Q: What is the target, and where does the binder sit on it?

A: It is a ribonuclease H family protein from Bdellovibrio, or possibly one domain of it. The site combines a largely hydrophobic N-terminal segment, a loop and one face of a later helix. All structures and binding effects here come from computation, with no experimental measurement behind them.

Q: The target sequence is: MISFLRSLFKKKNNYQIYTDGSLKKNKGAWAFLILQNGRIICEKSGKEAGTTSLRMELKAAIEALKQVPMDSCITLHSDSRILIDTASKDMFQWQKNNWLKTKHRKIPDIDLVKELYYLTLNHKTEWKWVKAHSGNPNNERCDELCRLAH

The starting design, a 68-residue minibinder, is: GTEQKIARNERNLKADYRRYKRKMKGKSAEERYFISKRFKKLAGRYLKRANRLERQLRRERRRLGLPN

In silico complex, binder last:
Amino acid sequence: MISFLRSLFKKKNNYQIYTDGSLKKNKGAWAFLILQNGRIICEKSGKEAGTTSLRMELKAAIEALKQVPMDSCITLHSDSRILIDTASKDMFQWQKNNWLKTKHRKIPDIDLVKELYYLTLNHKTEWKWVKAHSGNPNNERCDELCRLAH
Amino acid sequence: GTEQKIARNERNLKADYRRYKRKMKGKSAEERYFISKRFKKLAGRYLKRANRLERQLRRERRRLGLPN
Repeated sequence: MISFLRSLFKKKNNYQIYTDGSLKKNKGAWAFLILQNGRIICEKSGKEAGTTSLRMELKAAIEALKQVPMDSCITLHSDSRILIDTASKDMFQWQKNNWLKTKHRKIPDIDLVKELYYLTLNHKTEWKWVKAHSGNPNNERCDELCRLAH
Repeated sequence: GTEQKIARNERNLKADYRRYKRKMKGKSAEERYFISKRFKKLAGRYLKRANRLERQLRRERRRLGLPN
């Protein structure tokens, strides 16, 4: 058990994650890819009716972060500027401000934003924007997984 | 002895790890974060104790001329 515990906390694993969310006629899809050492070690997708594009982007990141061990070093890539801005900056300011944008304004999709915030605290996460349809094979794979989930 | 204390530390860690896993079931992301943070502190104490006991055992073995 002590050797297990040492392995659990002493060495940090490095993961590359790609996520995508899409909406097609009120049918939402989300997908993620997790790579370690340049190899895809996990890929998943899902669908949700009666949702929004933003909720699918948030869901993809949430489901991906649930798959990696605690205290991992993560680079998470998304083509959603809103997701990247939310996850790298805005949710930390909102948490400091007691989960309010302003004194009288609600945060959209706060249920998922809070979930993302606490999942991000379990890891050392760097957020990187990638241009959609720019030839990145991992981003293109996530887009394909979303299309197949529809 | 020291070997018995090492084994006891291991058993107690295993028990606390199982309890931690059970506490995580059905919890929100916020609750899971705080449960895991508390377990990390507890695990740190087990590691410190293990390191201390292992050093003590090595000293005792040297004193008796035993291999480490």

How do they meet?

A: The binder's first helix lies against the target's N-terminus. Its second helix reaches from target Glu115, Tyr118 and Leu121, past Met70 and Asp71 in the loop, to Leu5, Arg6 and Phe9. Each trial makes substitutions in the current lead, the best binder design so far, and is compared with it.

Q: What does the first trial, Tyr17 to Ala, do?

A: It is predicted to be neutral, so the starting design stays. Tyr17, in the first helix, rests against target Phe4. Alanine removes the ring, but the variant cannot be placed reliably on the target, so the contacts do not explain this tolerance.

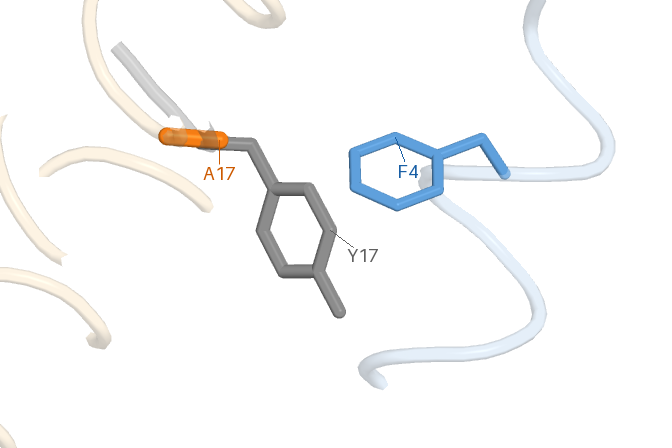
Binder Tyr17 to Ala beside target Phe4, with the old side chain gray, the new one orange and target residues blue. Here and below, any dashes link polar atoms that lie close in one sampled model; the text follows the consensus of the predictions, so the two can differ.

Q: And Leu13 to Tyr, one turn away?

A: This too is predicted to be neutral, and it is not kept. Leu13 makes hydrophobic contact with target Met1, Ile2 and Leu5. Tyrosine is larger and has a polar tip, but how this variant sits is uncertain.

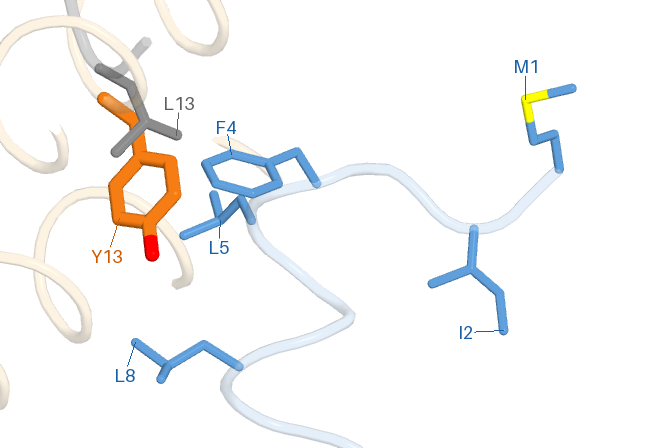
Leu13 to Tyr, with target Met1, Ile2, Phe4, Leu5 and Leu8.

Q: What about Arg32 to Gln, in the second helix?

A: The variant is a far better predicted binder and becomes the current lead. Arg32 has no lasting target contact, and glutamine only grazes target Met70 and Asn122. However, the binder shifts: its Leu13 gains target Phe4 and Leu8, and its Lys14 also meets Phe4, while some contacts with target Ile2 and Glu115 disappear. Removing a long, charged side chain may let the binder settle better, which would make the benefit indirect.

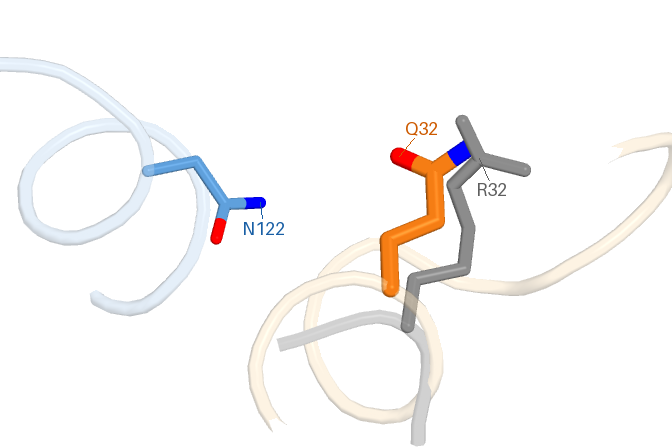
Arg32 to Gln, with target Asn122.

Q: How do Asn9 to Met and Glu30 to Ile fare together?

A: They give a far poorer predicted binder and are dropped. Asn9 only brushes target Leu5, whereas Glu30 lies against target Tyr118 and hydrogen-bonds to it, a bond isoleucine's side chain cannot make. The variant has no dependable placement, and this trial alone cannot separate the two substitutions.

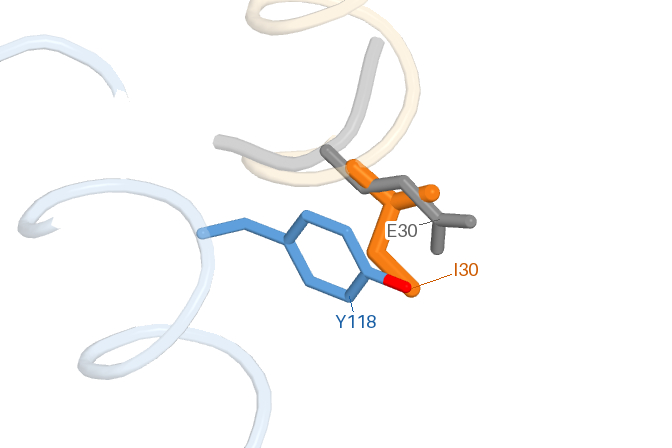
Glu30 to Ile, with target Tyr118.

Q: What happens with Glu10 to Asp?

A: It is predicted to be deleterious, so Glu10 stays. Glutamate lightly touches target Ser3, Phe4 and Leu5, while the shorter aspartate hydrogen-bonds to the backbone of target Met1 and Ile2. The binder shifts, and its Leu13 and Lys14 trade contacts at target Phe4 and Leu8 for the very tip of the chain. That tip is probably the less useful surface, despite the new hydrogen bonding.

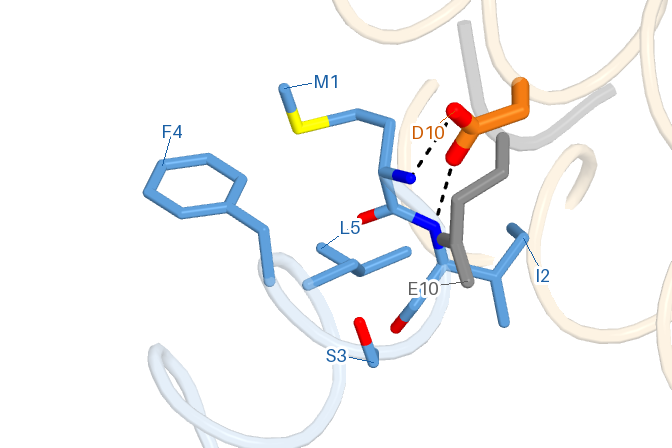
Glu10 to Asp, with target Met1, Ile2, Ser3, Phe4 and Leu5.

Q: And Ala29 to Val with Gln32 to Thr?

A: The pair is predicted to be strongly deleterious and is not kept. Ala29 nestles against target Tyr118 and Leu119, with its backbone hydrogen-bonded to target Asn122, which Gln32 skims. Both replacements are beta-branched and might crowd this spot or weaken the helix, but there is no reliable model of the complex to tell.

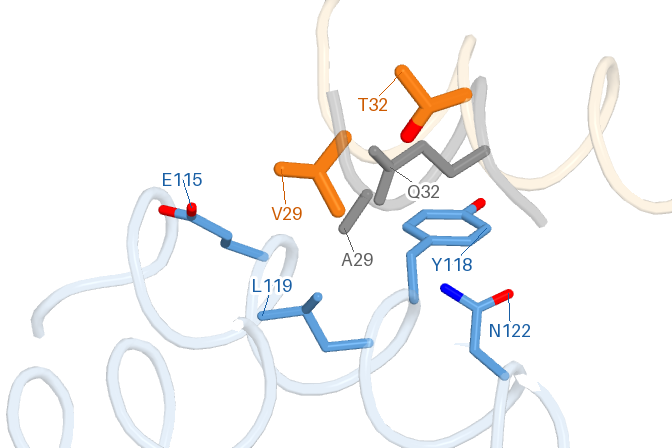
Ala29 to Val and Gln32 to Thr, with target Glu115, Tyr118, Leu119 and Asn122.

Q: What of Glu30 to His with Tyr33 to His?

A: The result is a far poorer predicted binder, and the current lead stands. Both original residues contact target Tyr118, and Tyr33 also covers target Leu121. Histidine offers less hydrophobic surface than tyrosine and lacks glutamate's negative charge. Either loss could matter, as the histidines' positions are unresolved.

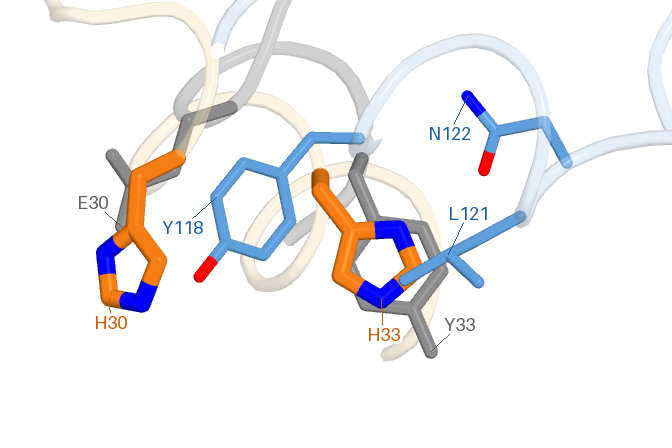
Glu30 to His and Tyr33 to His, with target Tyr118, Leu121 and Asn122.

Q: Further along the second helix, what does Asn51 to Thr do?

A: It is predicted to be neutral, so Asn51 remains. Its hydrogen bond to target Arg6 goes, as does binder Leu47's contact with that arginine. Threonine just reaches target Ile2, binder Ala50 and Glu54 come to rest on the same residue, and binder Glu10 meets target Met1. These gains may offset the losses.

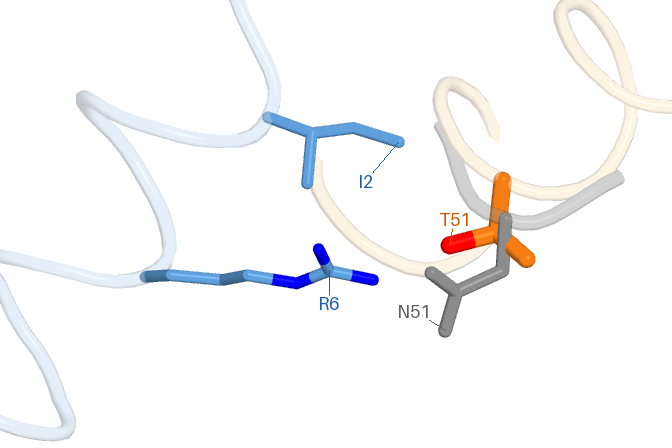
Asn51 to Thr, with target Ile2 and Arg6.

Q: And Glu30 to Ile on its own?

A: Alone, it is predicted to be strongly deleterious and is discarded. Again no trustworthy placement emerges. This substitution is thus sufficient for a large loss without any change at binder Asn9, which suggests that the hydroxyl of target Tyr118 needs a partner such as glutamate's carboxylate.

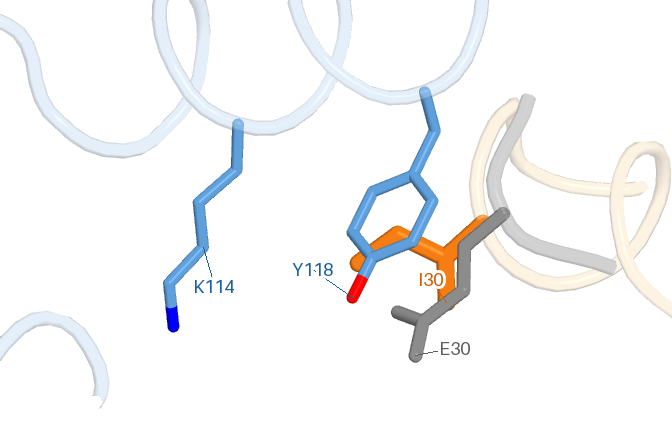
Glu30 to Ile, with target Lys114 and Tyr118.

Q: What comes of Ala43 to Arg?

A: It yields a better predicted binder, which becomes the current lead with Gln32 retained. Alanine contacts only target Phe9. Arginine keeps that contact, lies against target Leu8 and hydrogen-bonds to its backbone, while binder Glu10 gains a hydrogen bond to target Ser3. Arginine plausibly suits this spot because its long stem covers hydrophobic side chains while its tip reaches a backbone carbonyl.

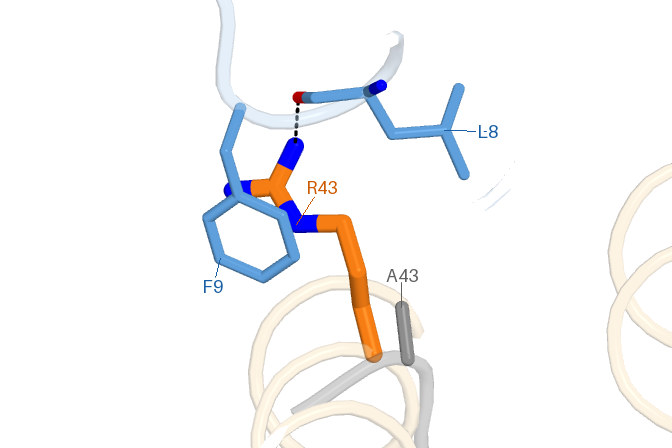
Ala43 to Arg, with target Leu8 and Phe9.

Q: How about Lys14 to Asp, in the first helix?

A: This charge reversal is predicted to be strongly deleterious, and Lys14 stays. Both side chains contact target Phe4, so the local contact does not explain it. Elsewhere, binder Met24 loses target Met70, and binder Ala29 loses target Tyr118 and Asn122. New contacts, including a hydrogen bond from binder Ser36 to target Asn122, apparently fail to compensate.

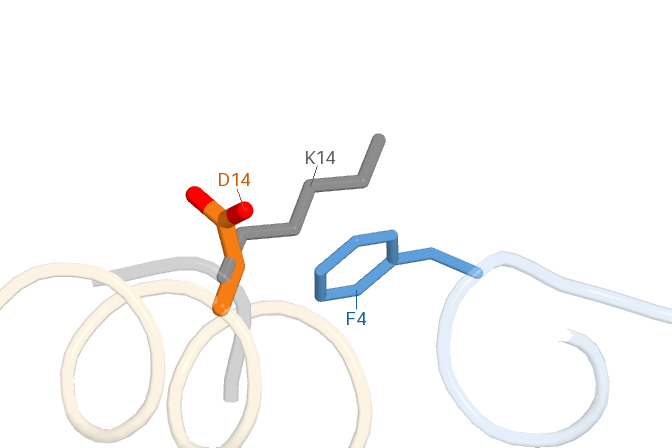
Lys14 to Asp, with target Phe4.

Q: And Tyr33 to Thr with Tyr46 to Leu?

A: That variant is a far poorer predicted binder and is set aside. Tyr33 spans target Tyr118 and Leu121, with a backbone hydrogen bond to target Asn122, whereas Tyr46 only grazes target Leu5. Losing the Tyr33 ring seems the likelier cause, but neither substitution is isolated and the new arrangement is uncertain.

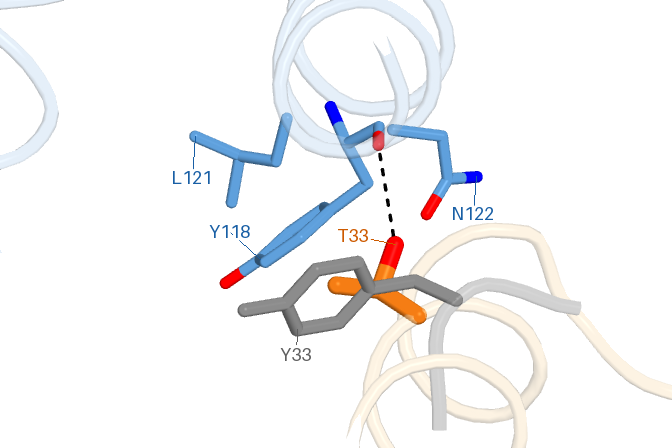
Tyr33 to Thr, with target Tyr118, Leu121 and Asn122.

Q: What do Asn12 to Arg and Leu13 to Phe do?

A: Together they are predicted to be beneficial, and both join the current lead. Position 12 has no persistent target contact before or after. Phe13 meets target Phe4, Leu5 and Leu8, just as leucine does. Binder Glu10 gains packing against target Ser3 and Phe4, and binder Phe39 against target Phe9, while binder Arg43 and Leu47 give up some. The ring may fill the hydrophobic patch more fully, but the credit belongs to the pair.

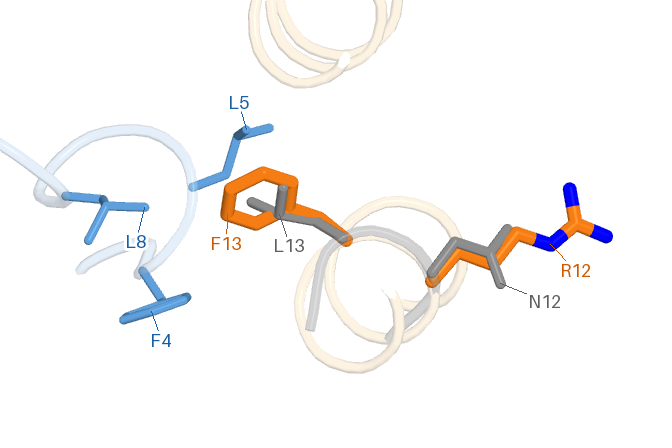
Asn12 to Arg and Leu13 to Phe, with target Phe4, Leu5 and Leu8.

Q: How does Asn51 to Ala fare?

A: It makes a poorer predicted binder and is not kept. Alanine scarcely reaches target Arg6 and cannot replace asparagine's hydrogen bond to it. Unlike the threonine variant, this one gains nothing elsewhere, which may be why the loss shows.

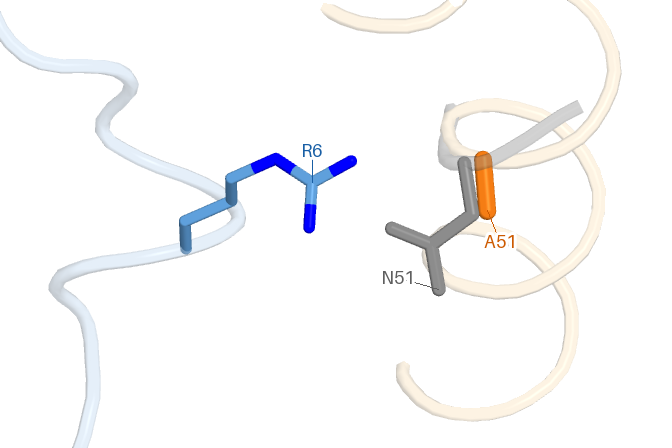
Asn51 to Ala, with target Arg6.

Q: What about Phe13 to Trp?

A: It is predicted to be strongly deleterious, so Phe13 stays. Tryptophan still contacts target Phe4, Leu5 and Leu8, but binder Phe39 loses target Leu8 and Phe9. Binder Lys40 also loses Phe9, though binder Leu47 gains it. The bulkier ring may disturb how the second helix sits.

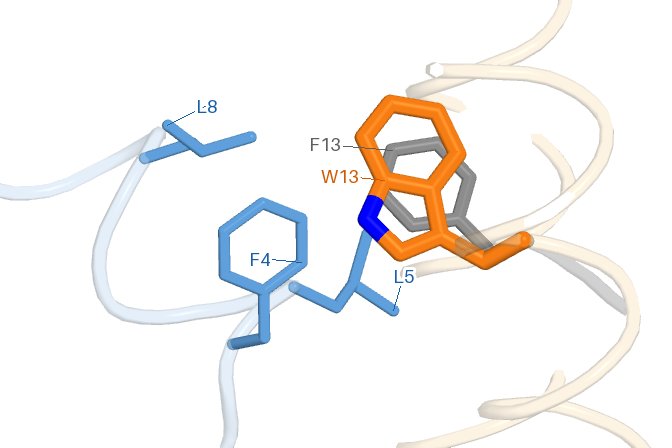
Phe13 to Trp, with target Phe4, Leu5 and Leu8.

Q: And Asn51 to Gln?

A: A far poorer predicted binder results, and Asn51 is retained. Glutamine carries the same amide on a longer arm, yet only brushes target Arg6. Binder Phe39 and Lys40 also lose target Phe9, and binder Arg43 loses its hydrogen bond to the backbone of target Leu5. These wider losses may explain why it fares worse than alanine.

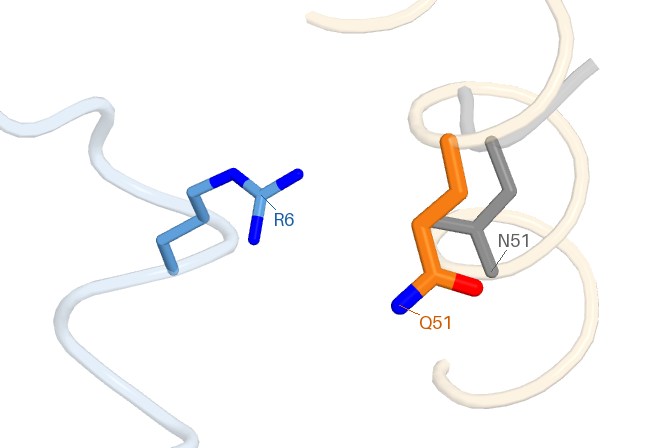
Asn51 to Gln, with target Arg6.

Q: What happens with Tyr20 to Val plus Leu47 to Glu?

A: The combination is predicted to be strongly deleterious and is dropped. Valine gives up Tyr20's faint contact with target Met70 and Asp71. Leu47 lies against target Leu5 and Arg6, whereas glutamate lands on target Phe9, and binder Phe39 loses target Leu8 and Phe9. A charge on that hydrophobic surface is probably costly, though either substitution could contribute.

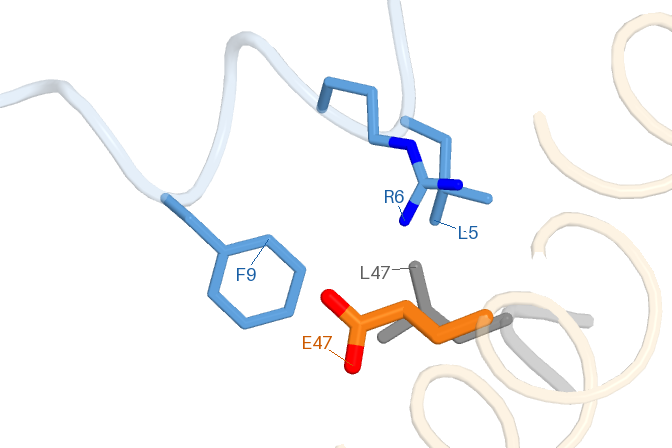
Leu47 to Glu, with target Leu5, Arg6 and Phe9.

Q: And Tyr20 to Arg with Glu54 to Asp?

A: This is a far poorer predicted binder, so neither is carried forward. Arg20 skims target Met70, and Asp54 preserves Glu54's salt bridge to target Arg6, so the direct contacts explain little. Binder Glu10, Phe39 and Lys40 lose packing against target Phe4, Leu8 and Phe9 respectively, suggesting a looser fit that cannot be assigned to one substitution.

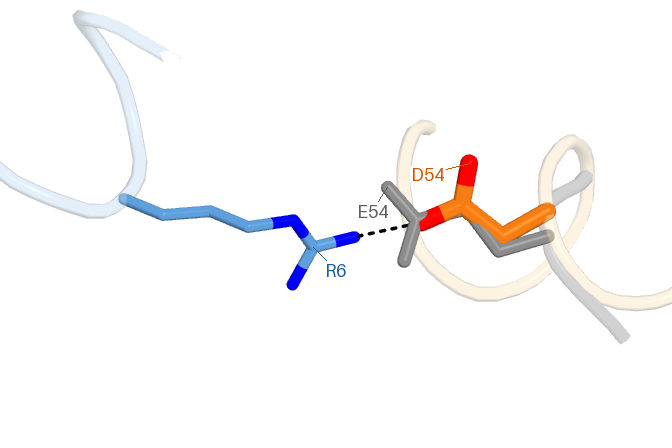
Glu54 to Asp, with target Arg6.

Q: What do Phe13 to Ala and Tyr46 to Asn do?

A: They are predicted to be neutral, leaving the current lead in place. Ala13 keeps target Leu5 but loses Phe4 and Leu8, and position 46 contacts target Leu5 either way. Binder Phe39 loses target Leu8 and Phe9, which binder Arg43 and Leu47 respectively pick up. That repacking may compensate, and it cautions against treating the Phe13 ring as essential.

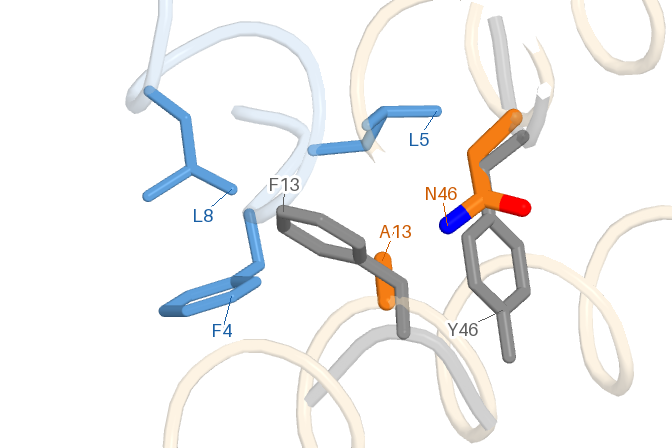
Phe13 to Ala and Tyr46 to Asn, with target Phe4, Leu5 and Leu8.

Q: Which design ranks highest overall?

A: The one combining Asn12 to Arg, Leu13 to Phe, Arg32 to Gln and Ala43 to Arg. It is a far better predicted binder than the start, and its interface is modelled with confidence. Its sequence is: GTEQKIARNERRFKADYRRYKRKMKGKSAEEQYFISKRFKKLRGRYLKRANRLERQLRRERRRLGLPN

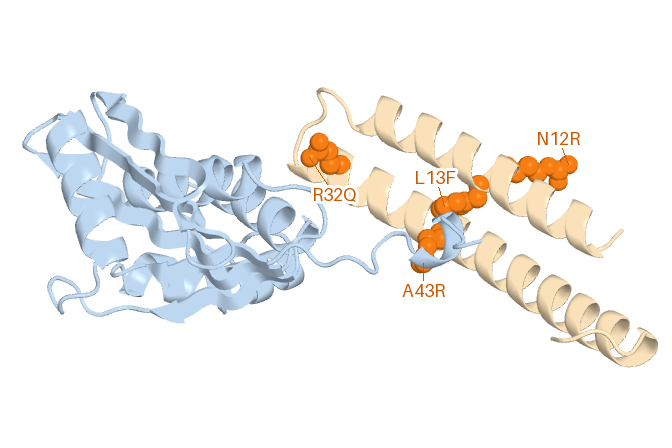
The whole final complex, with the target pale blue, the binder pale orange and side chains that differ from the start as orange spheres.

Q: What does this target want from a binder?

A: The predictions favor covering target Phe4, Leu5, Leu8 and Phe9 with hydrophobic side chains, here binder Phe13, Phe39 and Leu47, and with the long stems of Lys14, Lys40 and Arg43. Polar contacts border this patch: binder Glu10 and Arg43 hydrogen-bond to the target backbone, Lys40 pairs with target Asp71, and Asn51 and Glu54 engage target Arg6.

Around target Tyr118, they favor a small residue at binder position 29, a hydrogen-bonding glutamate at 30 and a tyrosine ring at 33, though only position 30 is tested alone. Nearby, glutamine is much preferred to arginine at 32, despite making little contact.

They disfavor isoleucine at binder position 30, aspartate at 10 or 14, tryptophan at 13, and alanine or glutamine at 51. Glutamate at 47 is also suspect, though seen only in a pair. Even a substitution that keeps its own contacts can lower predicted binding, so each is best judged across the whole interface.